Client: What surface does my minibinder cover on its target, an HTH-type transcriptional regulator from Puniceicoccales?

Target: MSPFEEKMVELGVSWASAFSLPRSVGSIFGLLFASPQPLGLDDLTEKLGISKGSVSMGLNFLHRMGAIHTVKTPGSRRTTYEPELSIRRLLDGVLQATVLPHLKDSTESLDDLEASLDLADPEERAILERRLKALRTWRRKAQTLAPLIAKLLGAAKR

Starting binder: LEEEIEEEEEELEMTMMKIMEKIMKILMYFDYFFRGDGDDDDDDESIREIEKLLRELFDFIDTFDRTFLRLVRLGRLIDEET

Predicted structure:
């Protein structure tokens, strides 16, 4: 690897560690970001010196989060990958893939939790009812902010 | 070429510092907003401040992206020459 590629990989590993992600995820993203050409599974395995299994798992994770995109070469069955170059689009991808669906589904979950609350002890019941009320308040506030954040991310120039 | 890389690295560091400052302010207003007991006037003011800070944050993020991509391109040119 070049000195620039080595520094990008080190930065990627440092960022992955800060988010409690595997070192392999950070290494793969860093190298893809530093590379002028899309890289495949075998390219990443050879350059990084990590197992094919680790590279495959890291690529799957990064692809699901929208952090990398597949690149198809005509006449080749080999898949290569390029990184998402916009931090704003990365943030939007995470928001759309994880946060917004969980907020959308949460009302039914909280209703189910309340319906399942069947305690004989009135003091224990009161404690849990207060906790459910707090969860409903937090959900309501998050549902107010999430569309604002989504709007601002979607207003980014493309 | 070496001077261009150094200039871009300095701009990247400056922009990162500004991004971190905005993130810290946004987290403070998130804390106020989620700790509030539902007063609509306080919530509306907090939402307006969060929106303003998010717009500023995303502008700095766009600057960071442009600067970082220039640095990546310069690094790729060095790799091609070596």
């Amino acid at each position: 690897m070049s000195p620039f590629e080595e520094k990008m990989v080190e930065l990627g590993v440092s960022w992955a560690s800060a988010f409690s992600l595997p070192r392999s995820v950070g290494s793969i993203f860093g190298l893809l970001f530093a590379s002028p050409q899309p890289l495949g599974l075998d390219d990443l395995t050879e350059k990084l010196g990590i197992s094919k299994g680790s590279v495959s798992m890291g690529l799957n994770f990064l692809h699901r989060m929208g952090a990398i995109h597949t690149v198809k070469t005509p006449g080749s069955r080999r898949t290569t990958y390029e990184p998402e170059l916009s931090i704003r689009r990365l943030l939007d991808g995470v928001l759309q893939a994880t946060v917004l669906p969980h907020l959308k589904d949460s009302t039914e979950s909280l209703d189910d939790l309340e319906a399942s609350l069947d305690l004989a002890d009135p003091e224990e019941r009161a404690i849990l009812e207060r906790r459910l009320k707090a969860l409903r308040t937090w959900r309501r506030k998050a549902q107010t902010l999430a569309p604002l954040i989504a709007k601002l991310l979607g207003a980014a120039k493309r | 070429l070496e001077e261009e890389i150094e200039e871009e690295e300095e701009e990247l560091e400056m922009t990162m510092m500004k991004i971190m400052e905005k993130i810290m302010k946004i987290l403070m207003y998130f804390d106020y907003f989620f700790r509030g007991d539902g007063d609509d006037d306080d919530d509306d003011e907090s939402i307006r401040e969060i929106e303003k800070l998010l717009r500023e944050l995303f502008d700095f993020i766009d600057t960071f992206d442009r600067t970082f991509l220039r640095l990546v391109r310069l690094g790729r040119l060095i790799d091609e020459e070596t």

Consultant: Two binder helices cover a largely hydrophobic, helical surface. It runs from target K141, L145 and L152, past I87 and R88, to F33. All structures and outcomes here are model predictions, not experimental findings. Each variant is compared with the parent, the best design so far.

Client: What does F68W+R76L do in helix 2?

Consultant: It is predicted to be damaging. In the parent, F68 rests on target M8 and F33, and R76 hydrogen-bonds to target backbone, which a leucine side chain cannot do. The variant has no reliable placement, so its contacts are unknown.

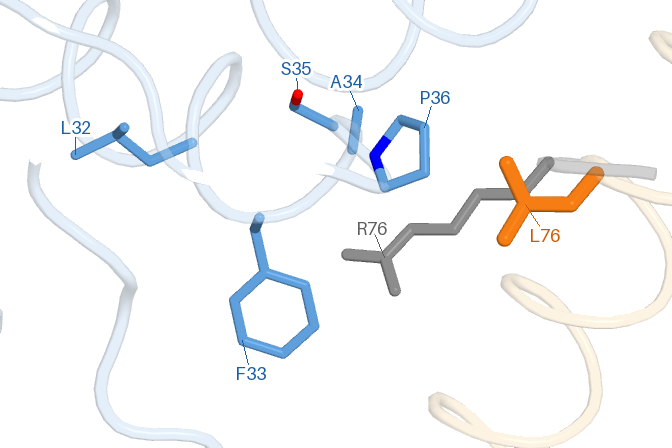
R76L overlaid on the parent's pose near target F33, S35 and P36, with the old side chain gray, the new orange and target residues blue. In every panel, a dashed line is a polar contact in that particular model; some don't hold up in repeat predictions, and the text doesn't count them.

Client: And G36S+D43S+F58H+F64Y?

Consultant: Inferior by the score, with an uncertain pose. Serine cannot keep D43's salt bridge to target K141, and histidine may be too polar for F58's place against target L152 and L153.

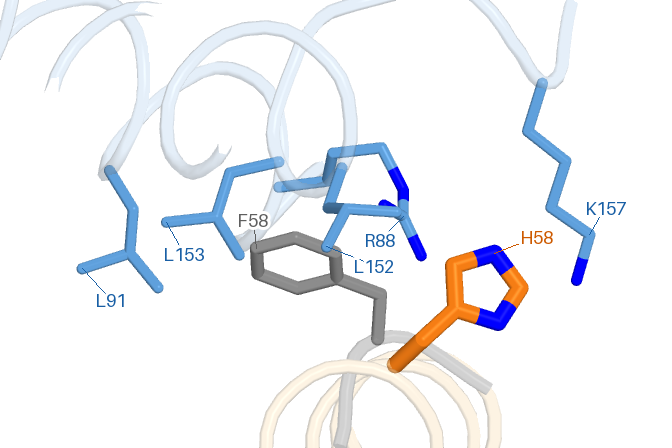
F58H beside target R88, L152 and L153.

Client: How about F33M+D62P+F68W+R76Y?

Consultant: This set is predicted to be damaging, and no dependable complex emerges. Proline removes the charge that pairs D62 with target R88 and may distort helix 2, though the other mutations could contribute.

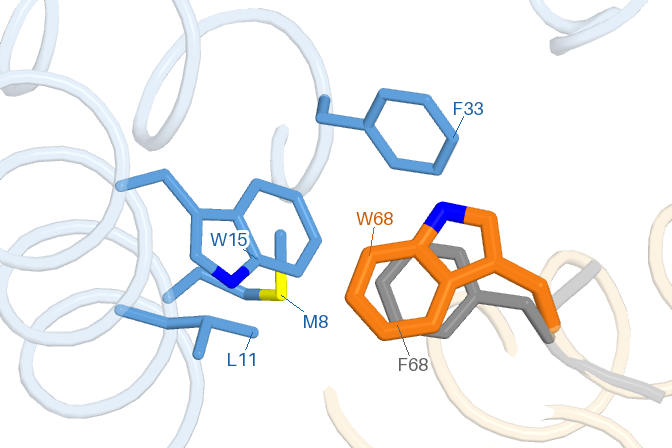
F68W overlaid on the parent's pose near target M8, L11, W15 and F33.

Client: What of E51I+D65E+L69M+V72A, all in helix 2?

Consultant: It is predicted to be tolerated, about level with the parent, which stays. I51 meets target L148 and I149, and E65 retains the hydrogen bond to target I87's backbone. M69 and A72 largely give up contact with target F33, so gains and losses may cancel.

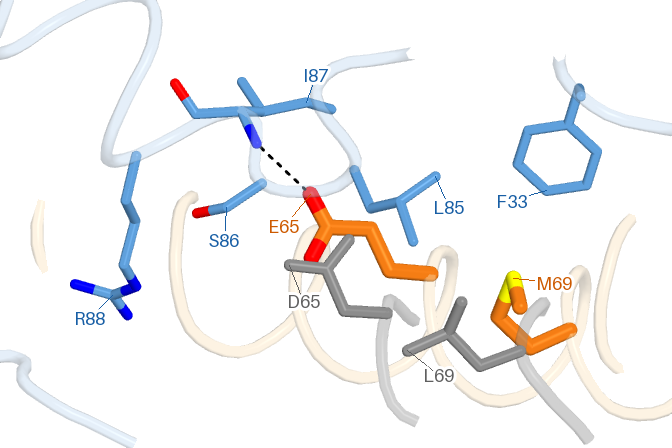
D65E+L69M near target F33, L85 and I87.

Client: And I47K+E51I+R76Y?

Consultant: By the score it is inferior, and its pose is unresolved. K47 may bring charge too near target L145 and L148, while Y76 replaces an arginine that bonds to target backbone.

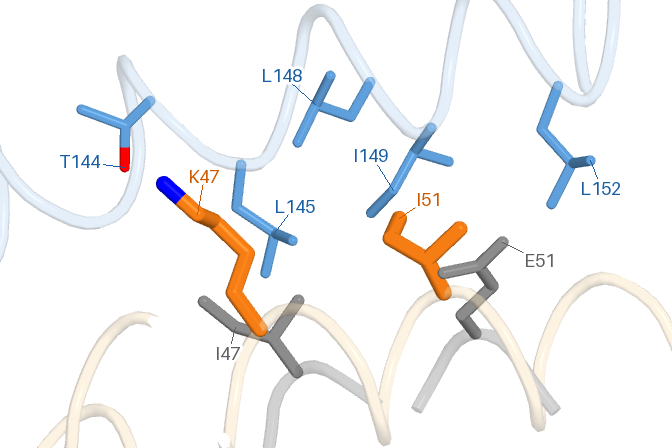
E51I+I47K near target L145, L148 and L152.

Client: What happens with F30L+F58I+F68M+L69D?

Consultant: The combination is predicted to be damaging. It removes rings that cover target L145, L152 and M8, and puts an acid where leucine meets target F33 and L85. Lost hydrophobic packing is plausible, but there is no trustworthy pose to check.

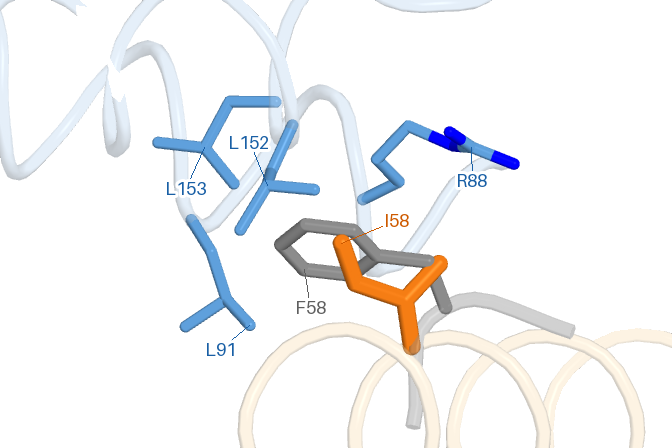
F58I beside target R88, L152 and L153.

Client: And F33Y+R35F+G38D+D79Y?

Consultant: This is predicted to be advantageous and becomes the parent. In helix 1, Y33 adds a hydrogen bond to target K141's backbone, and F35 reaches target W138 where arginine had no steady partner. Loop residue D38 forms a salt bridge with K141, although binder G36 loses its bond there. Y79 trades a hydrogen bond to target S2 for packing on P3 and F4. Any of these may contribute.

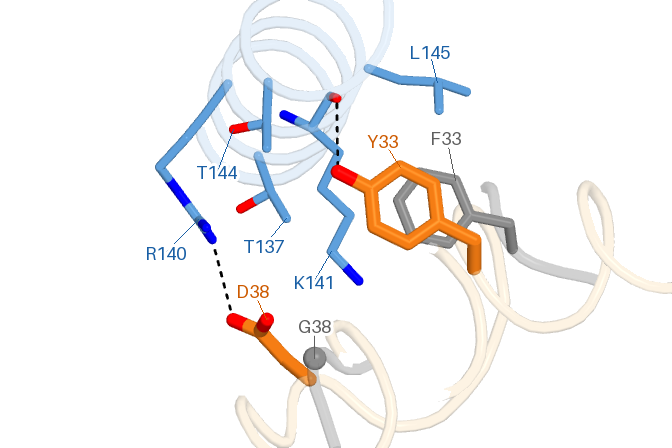
F33Y+G38D near target R140, K141 and L145.

Client: How does F35M+F58W+I61V+L69V compare?

Consultant: It is far inferior by the score and cannot be placed reliably. Packing against target W138, L152, I87 and L85 is altered at once, which suggests that shape matters as well as hydrophobicity.

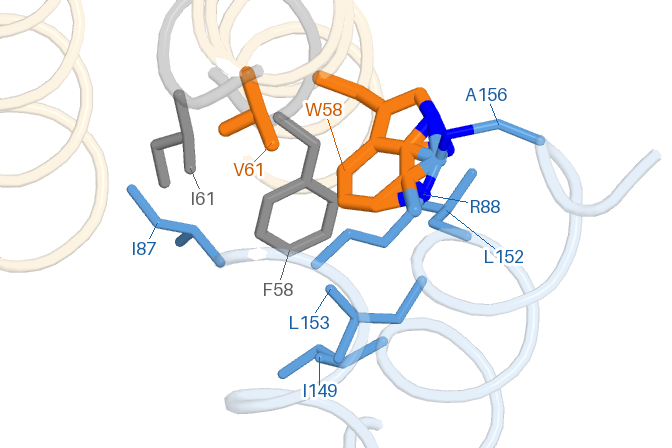
F58W+I61V near target I87, R88 and L152.

Client: What about D37P+I47L?

Consultant: Superior by the score, so both mutations carry forward. Like their predecessors, loop residue P37 only grazes target K141, and L47 in helix 2 only skims the target around L148. Binder Y79 gains contact with target S2, but the contacts explain little.

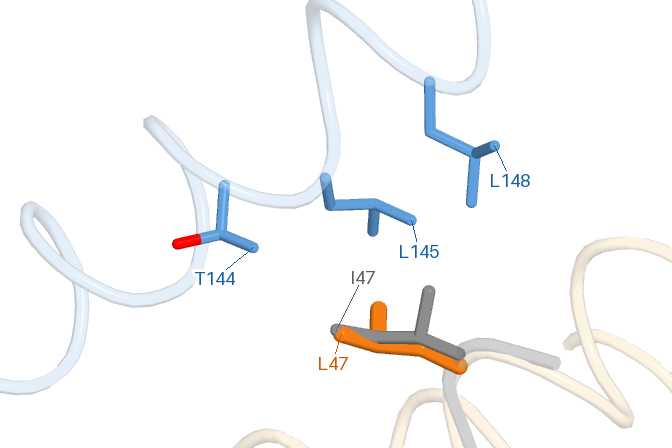
I47L beside target T144, L145 and L148.

Client: And D43E+L54I, in helix 2?

Consultant: The pair is predicted to be damaging. The longer E43 moves its salt bridge from target K141 to R140, and binder D38 loses its bridge to K141. That may outweigh I54's added contact with target I149.

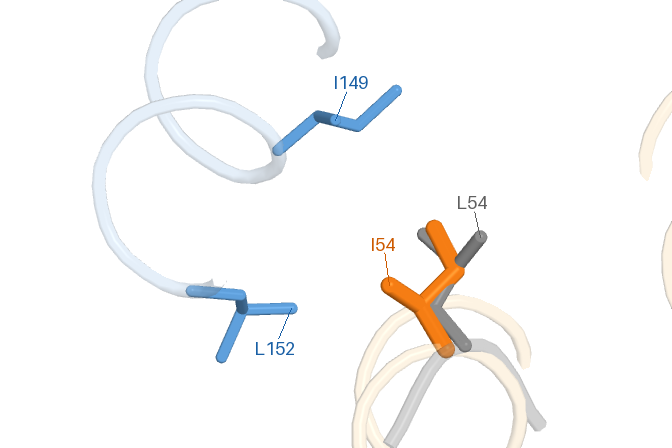
L54I beside target I149 and L152.

Client: What comes of F30Q+D38G+E51F+V72I?

Consultant: It is predicted to be severely damaging, with no credible pose. Likely costs are the loss of F30's ring on target L145 and of D38's salt bridges to target R140 and K141.

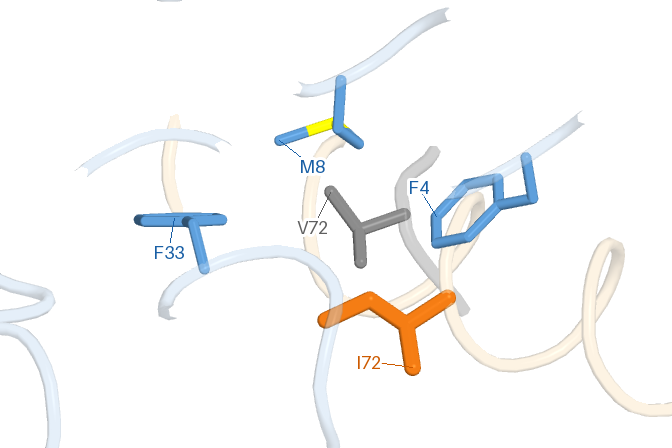
V72I overlaid on the parent's pose near target F4, M8 and F33.

Client: And F34L+R55E+R76Q?

Consultant: That variant is inferior by the score. L34 keeps target K141 and A142 but loses W138 and L145, which the ring reached. Q76 loses arginine's hydrogen bonds to target backbone and merely brushes P36. E55 still lies against target L152, so the other mutations seem likelier causes.

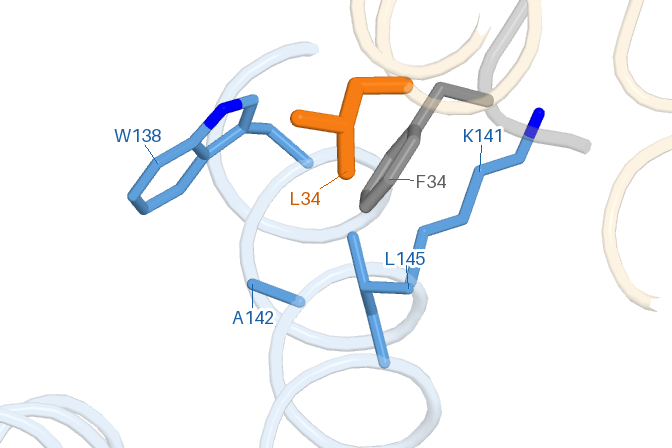
F34L among target W138, K141, A142 and L145.

Client: How does F58E+F64Y fare?

Consultant: It is far inferior by the score, and its placement is uncertain. Glutamate probably suits F58's site on target L152 and L153 poorly, despite nearby R88. Y64 also adds a hydroxyl near target I87.

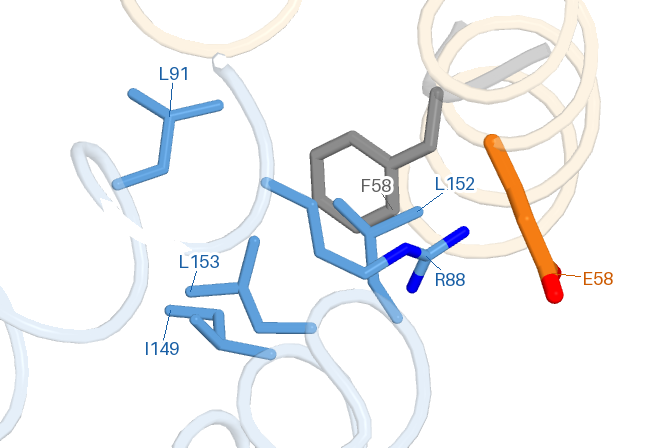
F58E near target R88, L152 and L153.

Client: What about D31S+D43N+I61L?

Consultant: These are predicted to be advantageous together, giving a new parent. Position 31 still has no steady contact, L61 keeps the packing on target I87, and N43 gives up the salt bridge to target K141. Binder D38 now packs against target T137 and K141, and F34 gains a backbone hydrogen bond to target W138. Less crowding of acids around the loop may help.

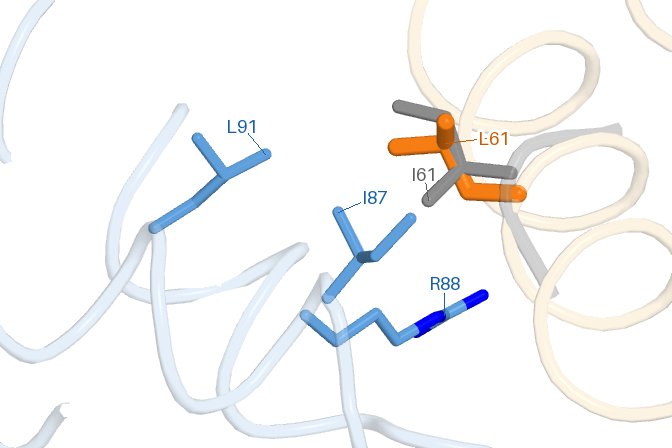
I61L beside target I87, R88 and L91.

Client: And F34Y+F64H+D65L+R76E?

Consultant: The prediction is strongly damaging, without a dependable pose. Leucine cannot make D65's hydrogen bond to target I87's backbone, and glutamate cannot donate R76's bonds to target F33 and A34. Both altered rings also become more polar.

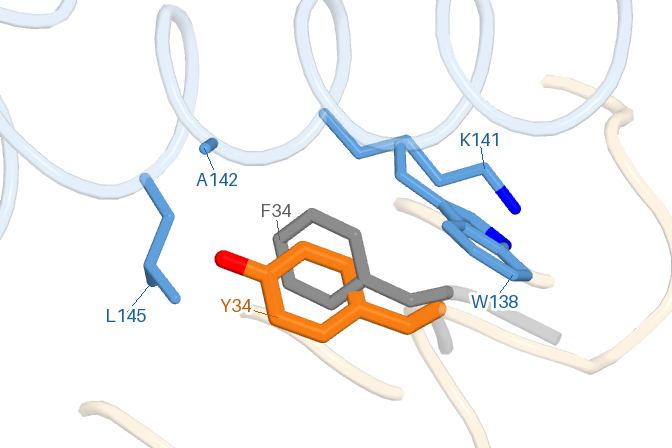
F34Y among target W138, K141, A142 and L145.

Client: What does E11K+E45R+L69V+R73D do?

Consultant: It is superior by the score and is carried forward. V69 keeps leucine's contacts with target F33 and L85, while binder V72 gains target M8. The other positions have no steady target contact before or after, so the cause is unclear. L69V also appears in a far inferior variant, showing how a group's outcome can mislead about one member.

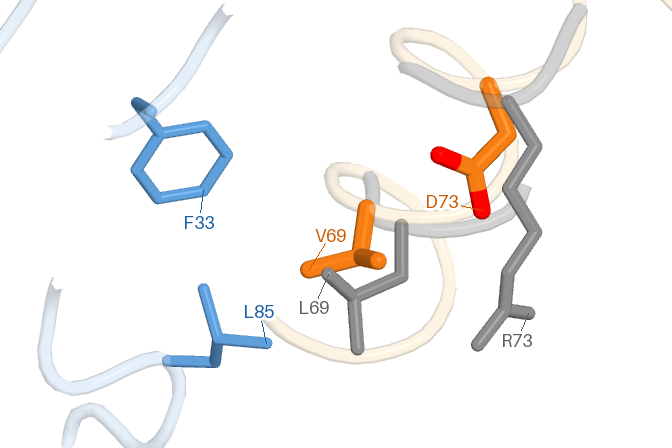
L69V+R73D near target F33 and L85.

Client: And L47D+I50W+R66L, in helix 2?

Consultant: It is predicted to be highly damaging, leaving the pose undefined. In the parent, L47 and I50 lightly touch target L145, and R66 grazes target R158. Charge or bulk beside L145 may fit poorly, or may disturb the binder's own fold.

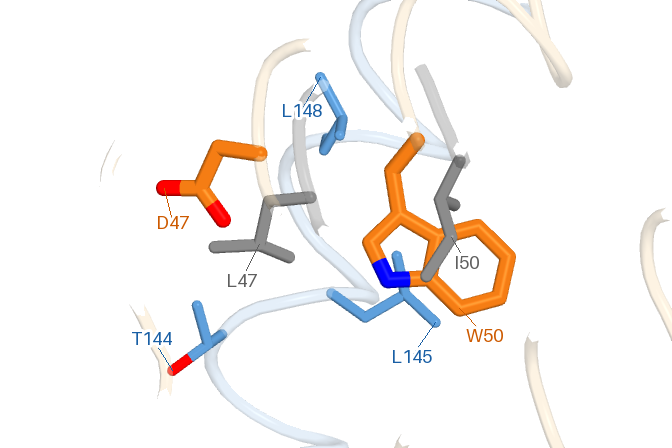
I50W+L47D near target T144, L145 and L148.

Client: Which design is best overall?

Consultant: The one combining F33Y+R35F+G38D+D79Y, D37P+I47L, D31S+D43N+I61L and E11K+E45R+L69V+R73D. It is far superior to the start by the score, with a confidently predicted interface.

Final binder: LEEEIEEEEEKLEMTMMKIMEKIMKILMYFSYYFFGPDDDDDNDRSLREIEKLLRELFDFLDTFDRTFVRLVDLGRLIYEET

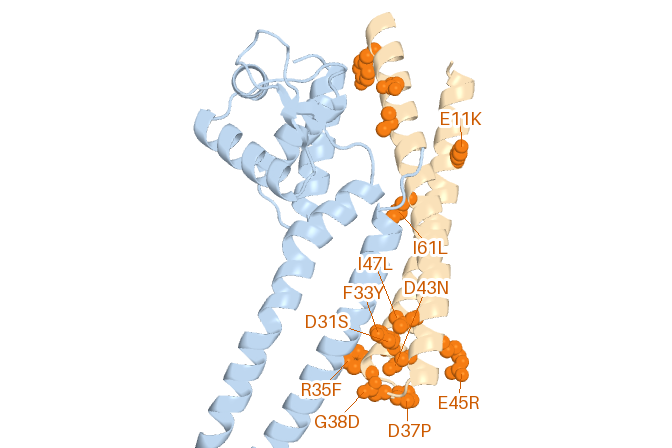
The final complex, with the target pale blue, the binder pale orange and side chains that differ from the start as orange spheres.

Client: So what does this target want from a binder?

Consultant: The predictions favor aromatic residues at binder positions 30, 33, 34 and 35 over target W138, K141 and L145, with a loop acid at 38 facing target R140 and K141.

Along helix 2, they favor hydrophobic packing: L54 and F58 on target L152, L61 and F64 on target I87, F68, V69 and V72 around target F33, and Y79 on target P3 and F4. Polar anchors complete the interface, with D59 and D62 pairing with target R88, and D65 and R76 bonding to target backbone.

They disfavor replacing binder F30, F34, F58 or R76, putting charge at 47, or placing proline within helix 2. These mutations all come in groups, so each warning is an inference.